Residue replacements in a minibinder against a Chloroflexota DUF1080 domain-containing protein

Target, the DUF1080 domain-containing protein: MLHHFKRTRTLFLGLVILLTACLGQNAPFQETFDDAGDWRVGAQEDADGQVVDGVYDLLVKADSVVIWTTAGREFGDATYQVEATQVEGPVNNGYGMLFRVDDERDNFYVFEVSGDGYVWIGRYRNGGEGEDGVEPLVGDWWFESDAVNQGLNATNVLRVEAEGSNMVFFVNDQEVGRVSDAAFAAGDIGLMVETLGEGGVRVQFDDFFVTPKTG

Starting minibinder, 69 residues: MDDDEFDVLEMTPEEKLAYANQELADPDISEEEREKVIEKAREVDPDFEPDPNASSARPGPKKYERKGR

Co-folded model of the target and the binder:
Amino acid sequence: MLHHFKRTRTLFLGLVILLTACLGQNAPFQETFDDAGDWRVGAQEDADGQVVDGVYDLLVKADSVVIWTTAGREFGDATYQVEATQVEGPVNNGYGMLFRVDDERDNFYVFEVSGDGYVWIGRYRNGGEGEDGVEPLVGDWWFESDAVNQGLNATNVLRVEAEGSNMVFFVNDQEVGRVSDAAFAAGDIGLMVETLGEGGVRVQFDDFFVTPKTG
Amino acid sequence: MDDDEFDVLEMTPEEKLAYANQELADPDISEEEREKVIEKAREVDPDFEPDPNASSARPGPKKYERKGR
């Protein structure tokens, strides 16, 4: 096994040093999963979560659920990006990110892909009757995209560029959708797995970047 | 909420049955897998019968209930 450590050298000095007194609170955020932070860890009935070898590893054991955990952070206009790899279980299930999460009310945007090549982009608003507050924002619910790397052990890079109500969604640097929606303006980030039927789905997440829009 | 538990949404019974019908509409489903899907669907609705008009296309809309703790 070649152990080439992924090295971001000082040579990324093309990055502007973010040492402005007025803008320090909007510094870029990178979660590399060196420790658990506020991400949920431990074994539970429906899921096991852990930080191991620089990834967040989430096994969703339960059938027909959405399970998520959040960073304990607050962001607004930003680029959100995460690497996600399904490593076990049926591939006809979903995984991805949440953003602008209000964890107290369970309101958030969802950006997920499936191991069999689908994308779902929408929002969840807890407390809605009937439809339970789910709304697709791009396409008709689940849509197929050849941007998705299918199967087990295939990494997908999910990226959202969000400014105000405008959001543009990318899988592996290919635009898969864009929408204007004003429901949520700020909140936390999350990691999610959805089992559409049979559980036993394990997904590993790495390198969650949030690059706030600097003013 | 309770910081030592995962947050969970569970599909409604109707959504669970919609995905079961989607799986059963796959012309390549094995006999063994077909029986497993039907057995699971009948845990949700004991009177479940496969819908002969179901499509293998992914169902919509999505429907959830907040799972209590």

The site comprised several target strands and their adjoining loops. A short binder strand, Val8 to Met11, paired with the target strand running from Ser64 to Thr69, and binder Phe6 lay alongside, against target Leu58 and Ile67. The binder's C-terminal loop crossed a second region, where the target presented aromatic residues (Tyr118, Trp120, Trp141, Trp142) among acidic ones (Glu112, Asp116, Glu194).

All structures and binding outcomes described here were predicted by computation, not measured. Each variant was made from, and compared with, the best design so far, termed the template. Replacements always refer to the binder.

(1) Phe6→Met/Leu9→Lys. Phe6 had rested against target residues including Arg40, Leu58, Ile67 and Thr69, and Leu9 against target Trp68 and Tyr124. The variant was predicted to lose affinity. Met6 kept most of these neighbors, exchanging Thr69 for Gly49, while Lys9 still met both aromatic rings. Losing a rigid ring at position 6 or placing a charge in hydrophobic surroundings at position 9 could have been responsible.

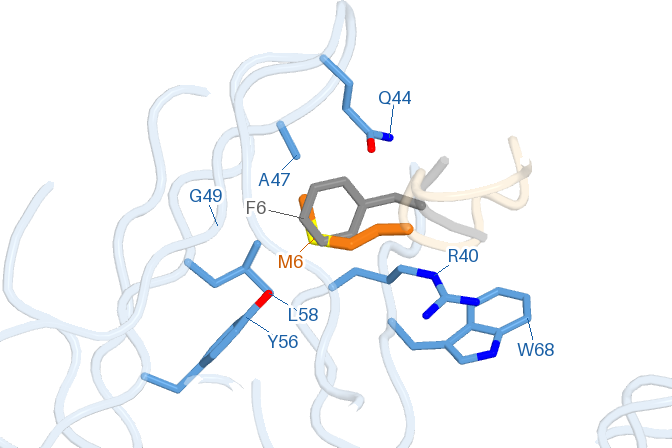
Phe6→Met, with the old side chain in gray, the new one in orange and target residues, including Arg40, Gln44 and Leu58, in blue. Here and below, any dashes link polar atoms that lie close in one sampled model; some don't hold up in repeat predictions, and the text doesn't count them.

(2) Leu9→Glu/Lys62→Met. Leu9 had touched target Trp68 and Tyr124, while Lys62 had formed salt bridges with target Glu112 and Glu194 amid Trp120, Val134, Trp141 and Trp142. When these replacements were introduced into the template, predicted binding declined sharply. The complex could not be modelled reliably, so no new contacts could be assigned. Adding an acid beside aromatic rings and removing a cation from an acidic site were both plausible causes.

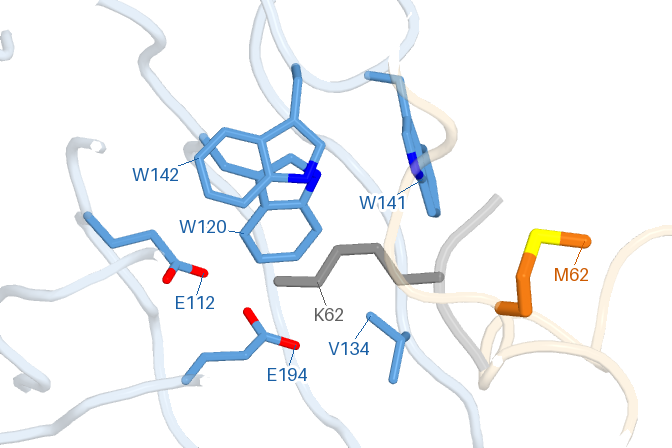
Lys62→Met, shown with target Glu112, Trp120, Trp141 and Glu194.

(3) Gly60→His. The glycine had only grazed target Trp141. Checked in silico, the replacement looked neutral and was not retained. His60 hydrogen-bonded to target Glu112 and Glu194 and lay among Trp120, Tyr124, Trp141 and Trp142. However, binder Lys62 lost its hold on Glu112 and Trp120, suggesting that one set of interactions had been traded for another.

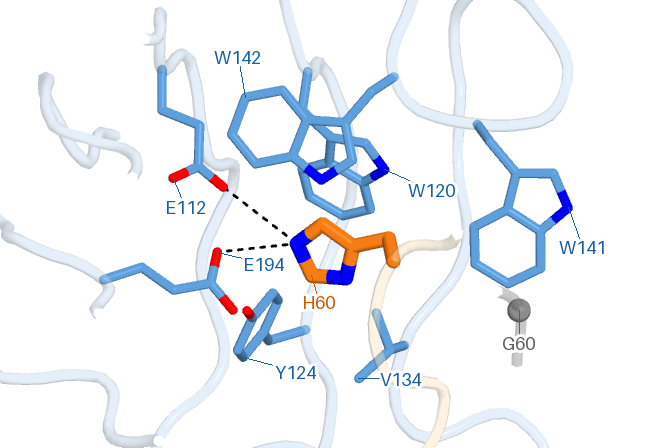
Gly60→His near target Glu112, Trp120 and Glu194, with the old binder superimposed on the new pose.

(4) Glu5→Arg. This loop glutamate had made marginal contact with target Arg40 and Gln44. The variant was expected to bind just as tightly as the template. Arg5 formed a hydrogen bond to Arg40 through its backbone, so the side chain probably contributed too little for the charge reversal to matter.

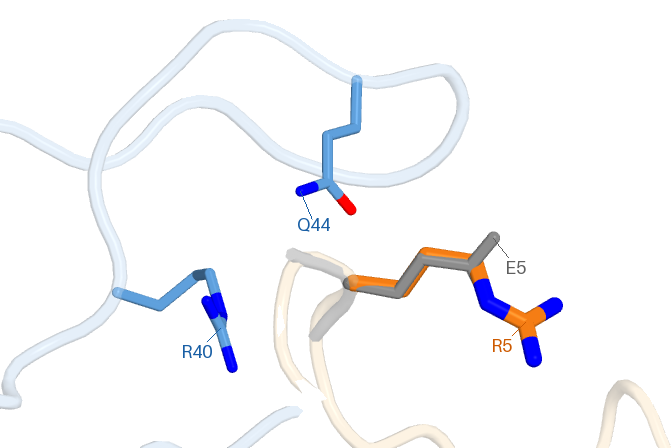
Glu5→Arg beside target Arg40 and Gln44.

(5) Leu9→Phe/Glu10→Phe. Within the paired strand, Leu9 had contacted target Trp68 and Tyr124, and Glu10 target Val65. The replacements presumably made the binder inferior to the template. Phe9 additionally packed against target Val66, Phe108 and Gly127, and Phe10 stayed on Val65, although binder Tyr64 parted from target Val134. The contacts offered no clear explanation, but broader packing had not produced a better prediction.

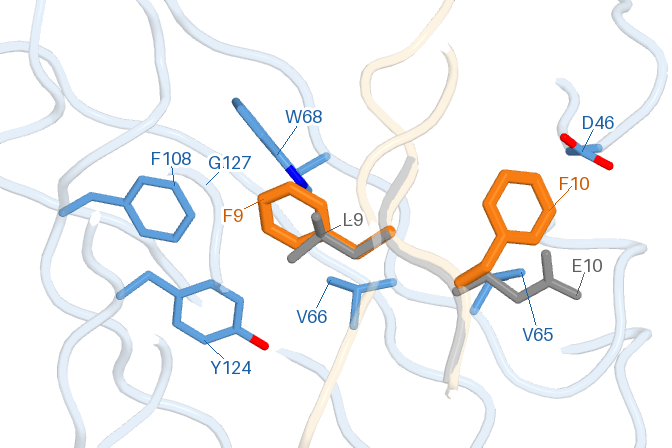
Leu9→Phe/Glu10→Phe with target Val65, Trp68, Phe108 and Tyr124.

(6) Phe6→Leu/Arg58→Phe. Phe6 had occupied the target patch around Leu58 and Ile67, while Arg58 had formed a salt bridge with target Asp116 and touched Tyr118, Trp142 and Leu196. The variant kept its predicted affinity, and the template stood. Leu6 preserved most of the original packing, whereas Phe58 merely brushed target Trp141 and Trp142. A branched hydrophobic residue thus seemed adequate at position 6, at least in this pairing.

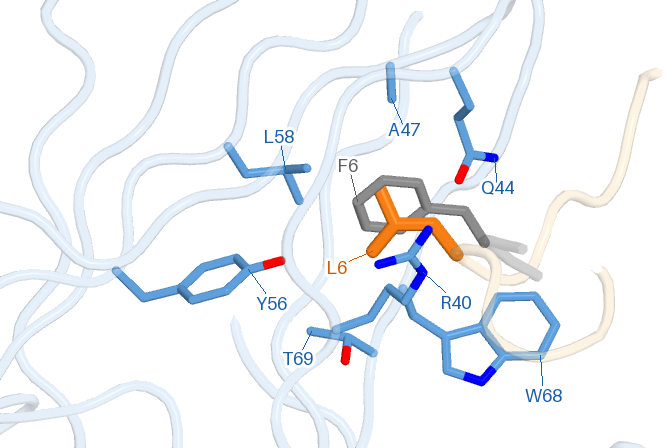
Phe6→Leu with target Arg40, Gln44, Leu58 and Thr69.

(7) Arg58→Val. Here the arginine that paired with target Asp116 was replaced alone. When valine was introduced into the template, modelled binding held steady. Val58 found no persistent partner, while binder Tyr19 and Lys40 gained packing against target Gly197 and Asp63, respectively. Either the salt bridge was worth little, as is common for solvent-exposed ion pairs, or these adjustments compensated for it.

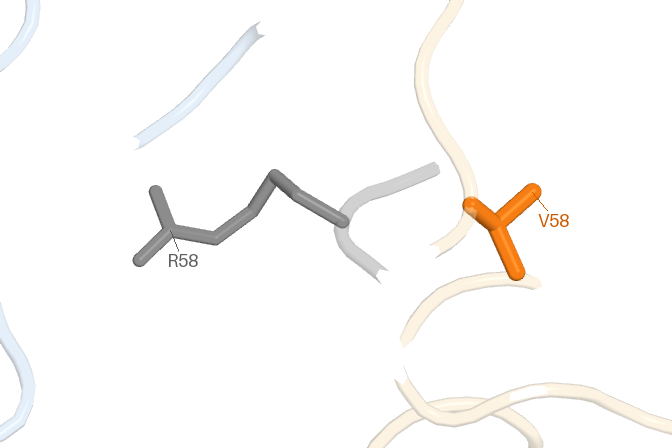
Arg58→Val, with the old binder superimposed on the new pose and no target residue near enough to draw.

(8) Glu10→Ile. The glutamate had leaned on target Val65. On computational evaluation, the replacement appeared to make little difference. Ile10 only skimmed target Ser64 and Val65, which suggested that this strand position offered little surface for a hydrophobic side chain to bury.

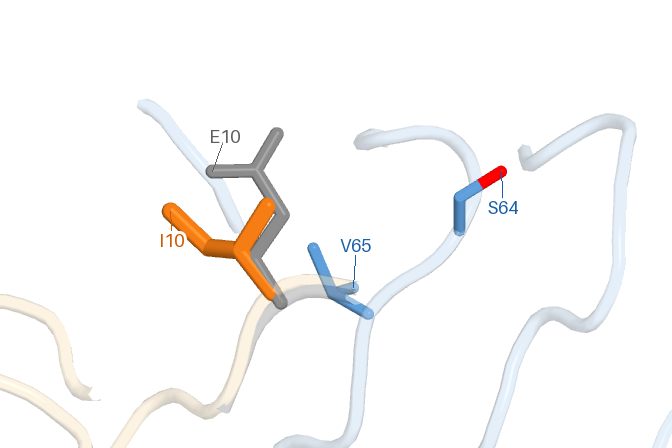
Glu10→Ile beside target Ser64 and Val65.

(9) Asp7→Ala. Asp7 had packed against target Trp68 and shared a backbone hydrogen bond with it, while lying near the like-charged target Asp106. One would have expected the variant to bind about as tightly as the template, which remained the starting design. Ala7 kept both interactions with Trp68. Relieving the charge repulsion was apparently insufficient by itself.

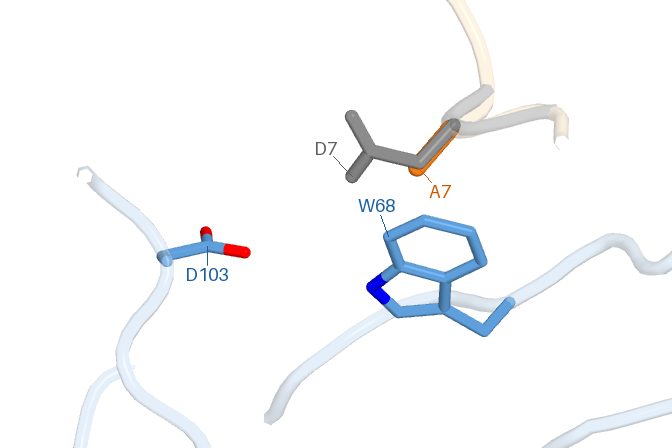
Asp7→Ala with target Trp68 and Asp103.

(10) Asp7→Pro. The same aspartate, adjacent to target Trp68 and Asp106, was replaced again. In predicted binding, proline made the binder superior to the template, and it was carried forward. Pro7, having no amide hydrogen, lost the backbone bond but still lay against Trp68. Binder Arg66 gained packing with target Trp68 and Asp106, and binder Arg58 a hydrogen bond to target Ser114. Since alanine had also removed the charge, the benefit more likely came from the proline ring, perhaps by restraining the loop just before the strand.

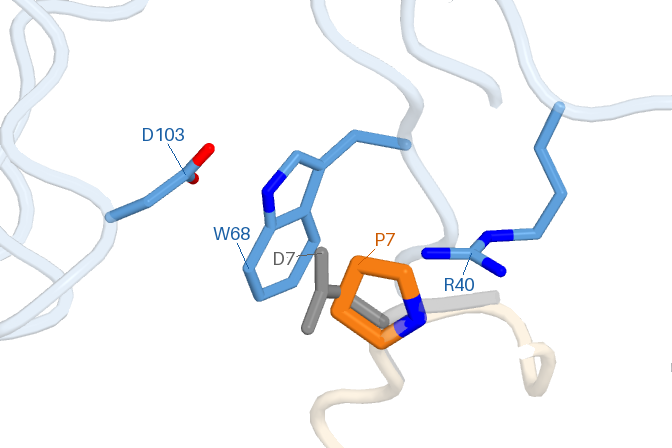
Asp7→Pro with target Arg40, Trp68 and Asp103.

(11) Pro7→Glu/Lys62→Gln. Pro7 had rested on target Trp68, and Lys62 had bridged target Glu112 and Glu194 while touching Trp120, Val134 and Trp141. The variant was computed to lose affinity. Glu7 restored the backbone bond to Trp68, but Gln62 retained only Trp141, and binder Arg66 no longer packed against target Asp106. Giving up the proline and withdrawing the acidic pair's cation may both have contributed.

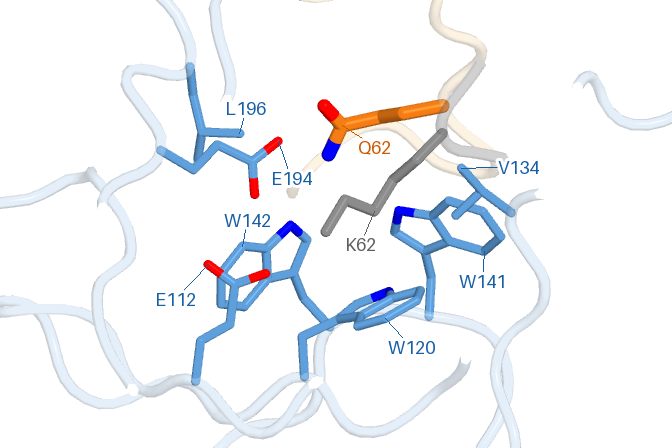
Lys62→Gln with target Glu112, Trp120, Trp141 and Glu194.

(12) Leu9→Phe/Gly60→Arg. Leu9 had sat against target Val66, Trp68 and Tyr124, and Gly60 had scarcely reached target Trp141. When the pair was introduced into the template, predicted binding declined. Phe9 extended to target Asp106, Phe108 and Gly127, while Arg60 lay along Trp141 and formed a salt bridge with target Asp140. These added contacts did not account for the result. Phe9 was shared with variant 5 and may have fitted poorly, although it was never tested alone.

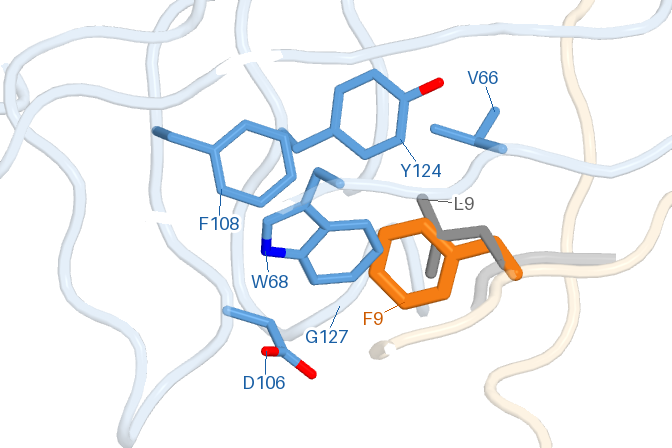
Leu9→Phe with target Val66, Trp68, Phe108 and Tyr124.

(13) Pro59→Arg. The proline had made only glancing contact with target Trp141 and Trp142. Checked in silico, the replacement looked like an improvement, and the variant became the template. Arg59 packed against Trp141, binder Pro61 moved from that residue to target Leu196, and binder Lys40 gained a hydrogen bond to the backbone of target Gly197. Arginine's flat, cationic group suits an indole ring, and removing the proline may also have let the loop settle differently.

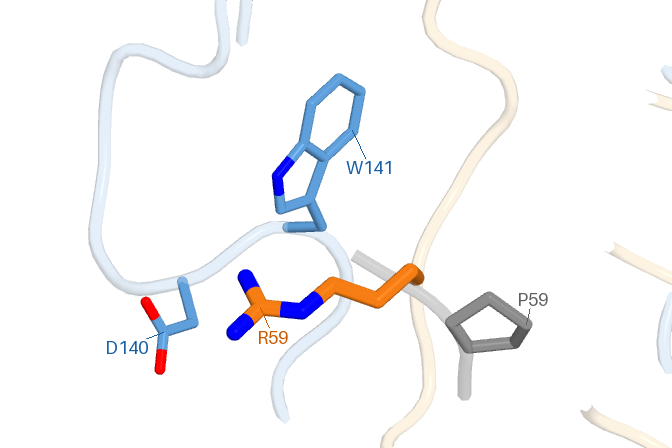
Pro59→Arg beside target Asp140 and Trp141.

(14) Pro61→Glu. In the new template, Pro61 had lain against target Leu196. The variant was expected to bind more weakly than the template. Glu61 contacted target Trp141 instead, and the salt bridge between binder Lys36 and target Glu198 disappeared, although binder Lys62 recovered contacts with target Glu112, Trp120 and Val134. The cost may have reflected lost packing, a looser loop or added negative charge near an acidic surface.

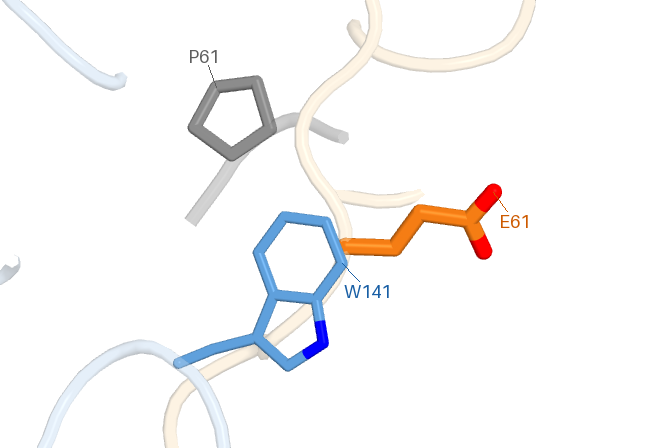
Pro61→Glu beside target Trp141, with the old binder superimposed on the new pose.

(15) Val8→Leu/Met11→Asn. Val8 had touched target Val65 and Ile67, and Met11 target Ser64 and Leu196. By prediction, these replacements left the binder inferior to the template. Leu8 kept its neighbors and added target Asp46, whereas Asn11 preserved the backbone pairing with Ser64 but fell short of Leu196. That missing hydrophobic contact was a likely cause, though crowding by leucine could not be excluded.

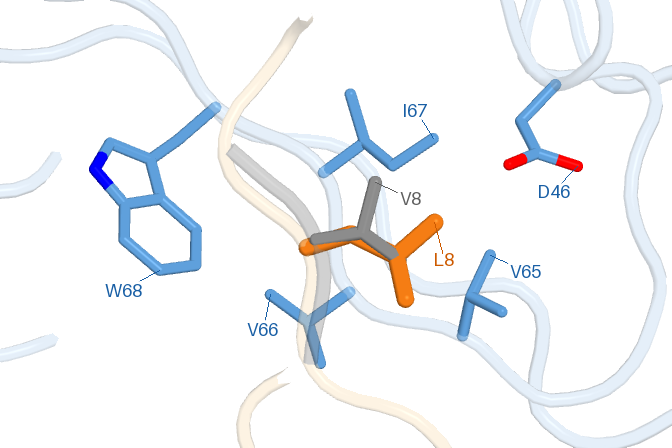
Val8→Leu with target Asp46, Val65 and Ile67.

(16) Ala57→Glu/Gly60→His. Ala57 had lacked a stable partner, and Gly60 had lain at the fringe of target Trp141 and Trp142. The variant was predicted to gain affinity and was adopted. Glu57 packed against Trp141, while His60 hydrogen-bonded to target Glu112 and Glu194 and nestled against Trp120 and Trp142. Because His60 alone had been neutral in variant 3, the gain could have arisen from Glu57, from the combination, or from a better fit of histidine in a template now carrying Pro7 and Arg59.

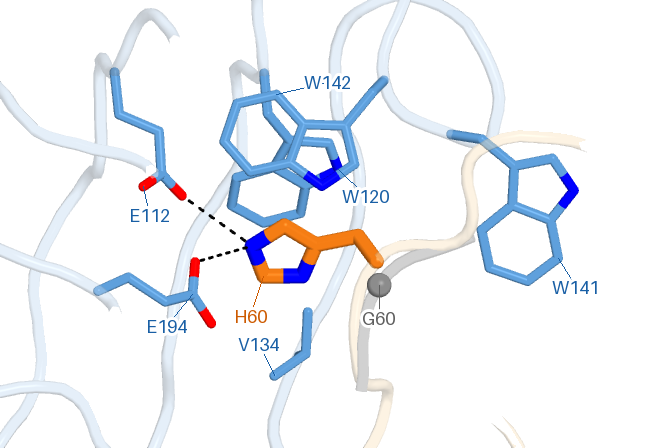
Gly60→His with target Glu112, Trp120, Trp142 and Glu194.

The best design overall was variant 16, carrying Asp7→Pro/Ala57→Glu/Pro59→Arg/Gly60→His. Its interface was modelled with confidence, and its predicted binding was far better than that of the starting design.

Final sequence: MDDDEFPVLEMTPEEKLAYANQELADPDISEEEREKVIEKAREVDPDFEPDPNASSERRHPKKYERKGR

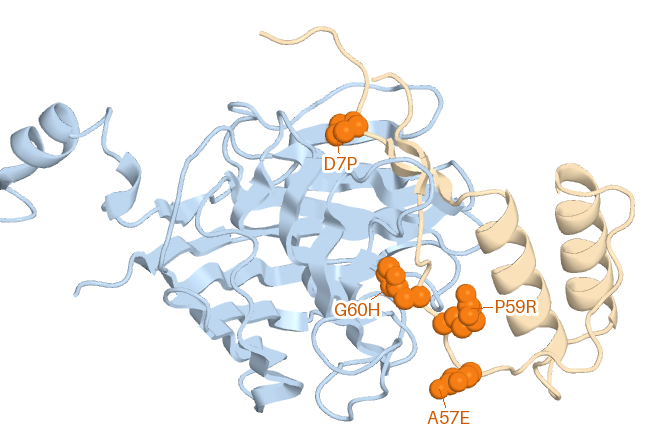
The final complex, with the target in pale blue, the binder in pale orange and side chains differing from the start as orange spheres.

Taken together, the predictions favored a binder that engaged both regions of the site. Along the paired strand, they favored hydrophobic binder side chains: phenylalanine, or possibly leucine, at position 6, proline at 7 against target Trp68, valine at 8, leucine at 9, and methionine at 11 reaching target Leu196. In the aromatic and acidic region, they favored binder Arg59 on target Trp141, Pro61 on target Leu196 and, as a pair, Glu57 on Trp141 with His60 bonded to target Glu112 and Glu194. Binder positions 5, 10 and 58 each tolerated a very different side chain.

The predictions disfavored glutamate at binder position 61. They also disfavored every variant with a charged or aromatic residue at 9, an uncharged residue at 62 or asparagine at 11, although each of these came with a second replacement. Additional contacts alone were an unreliable guide to predicted affinity.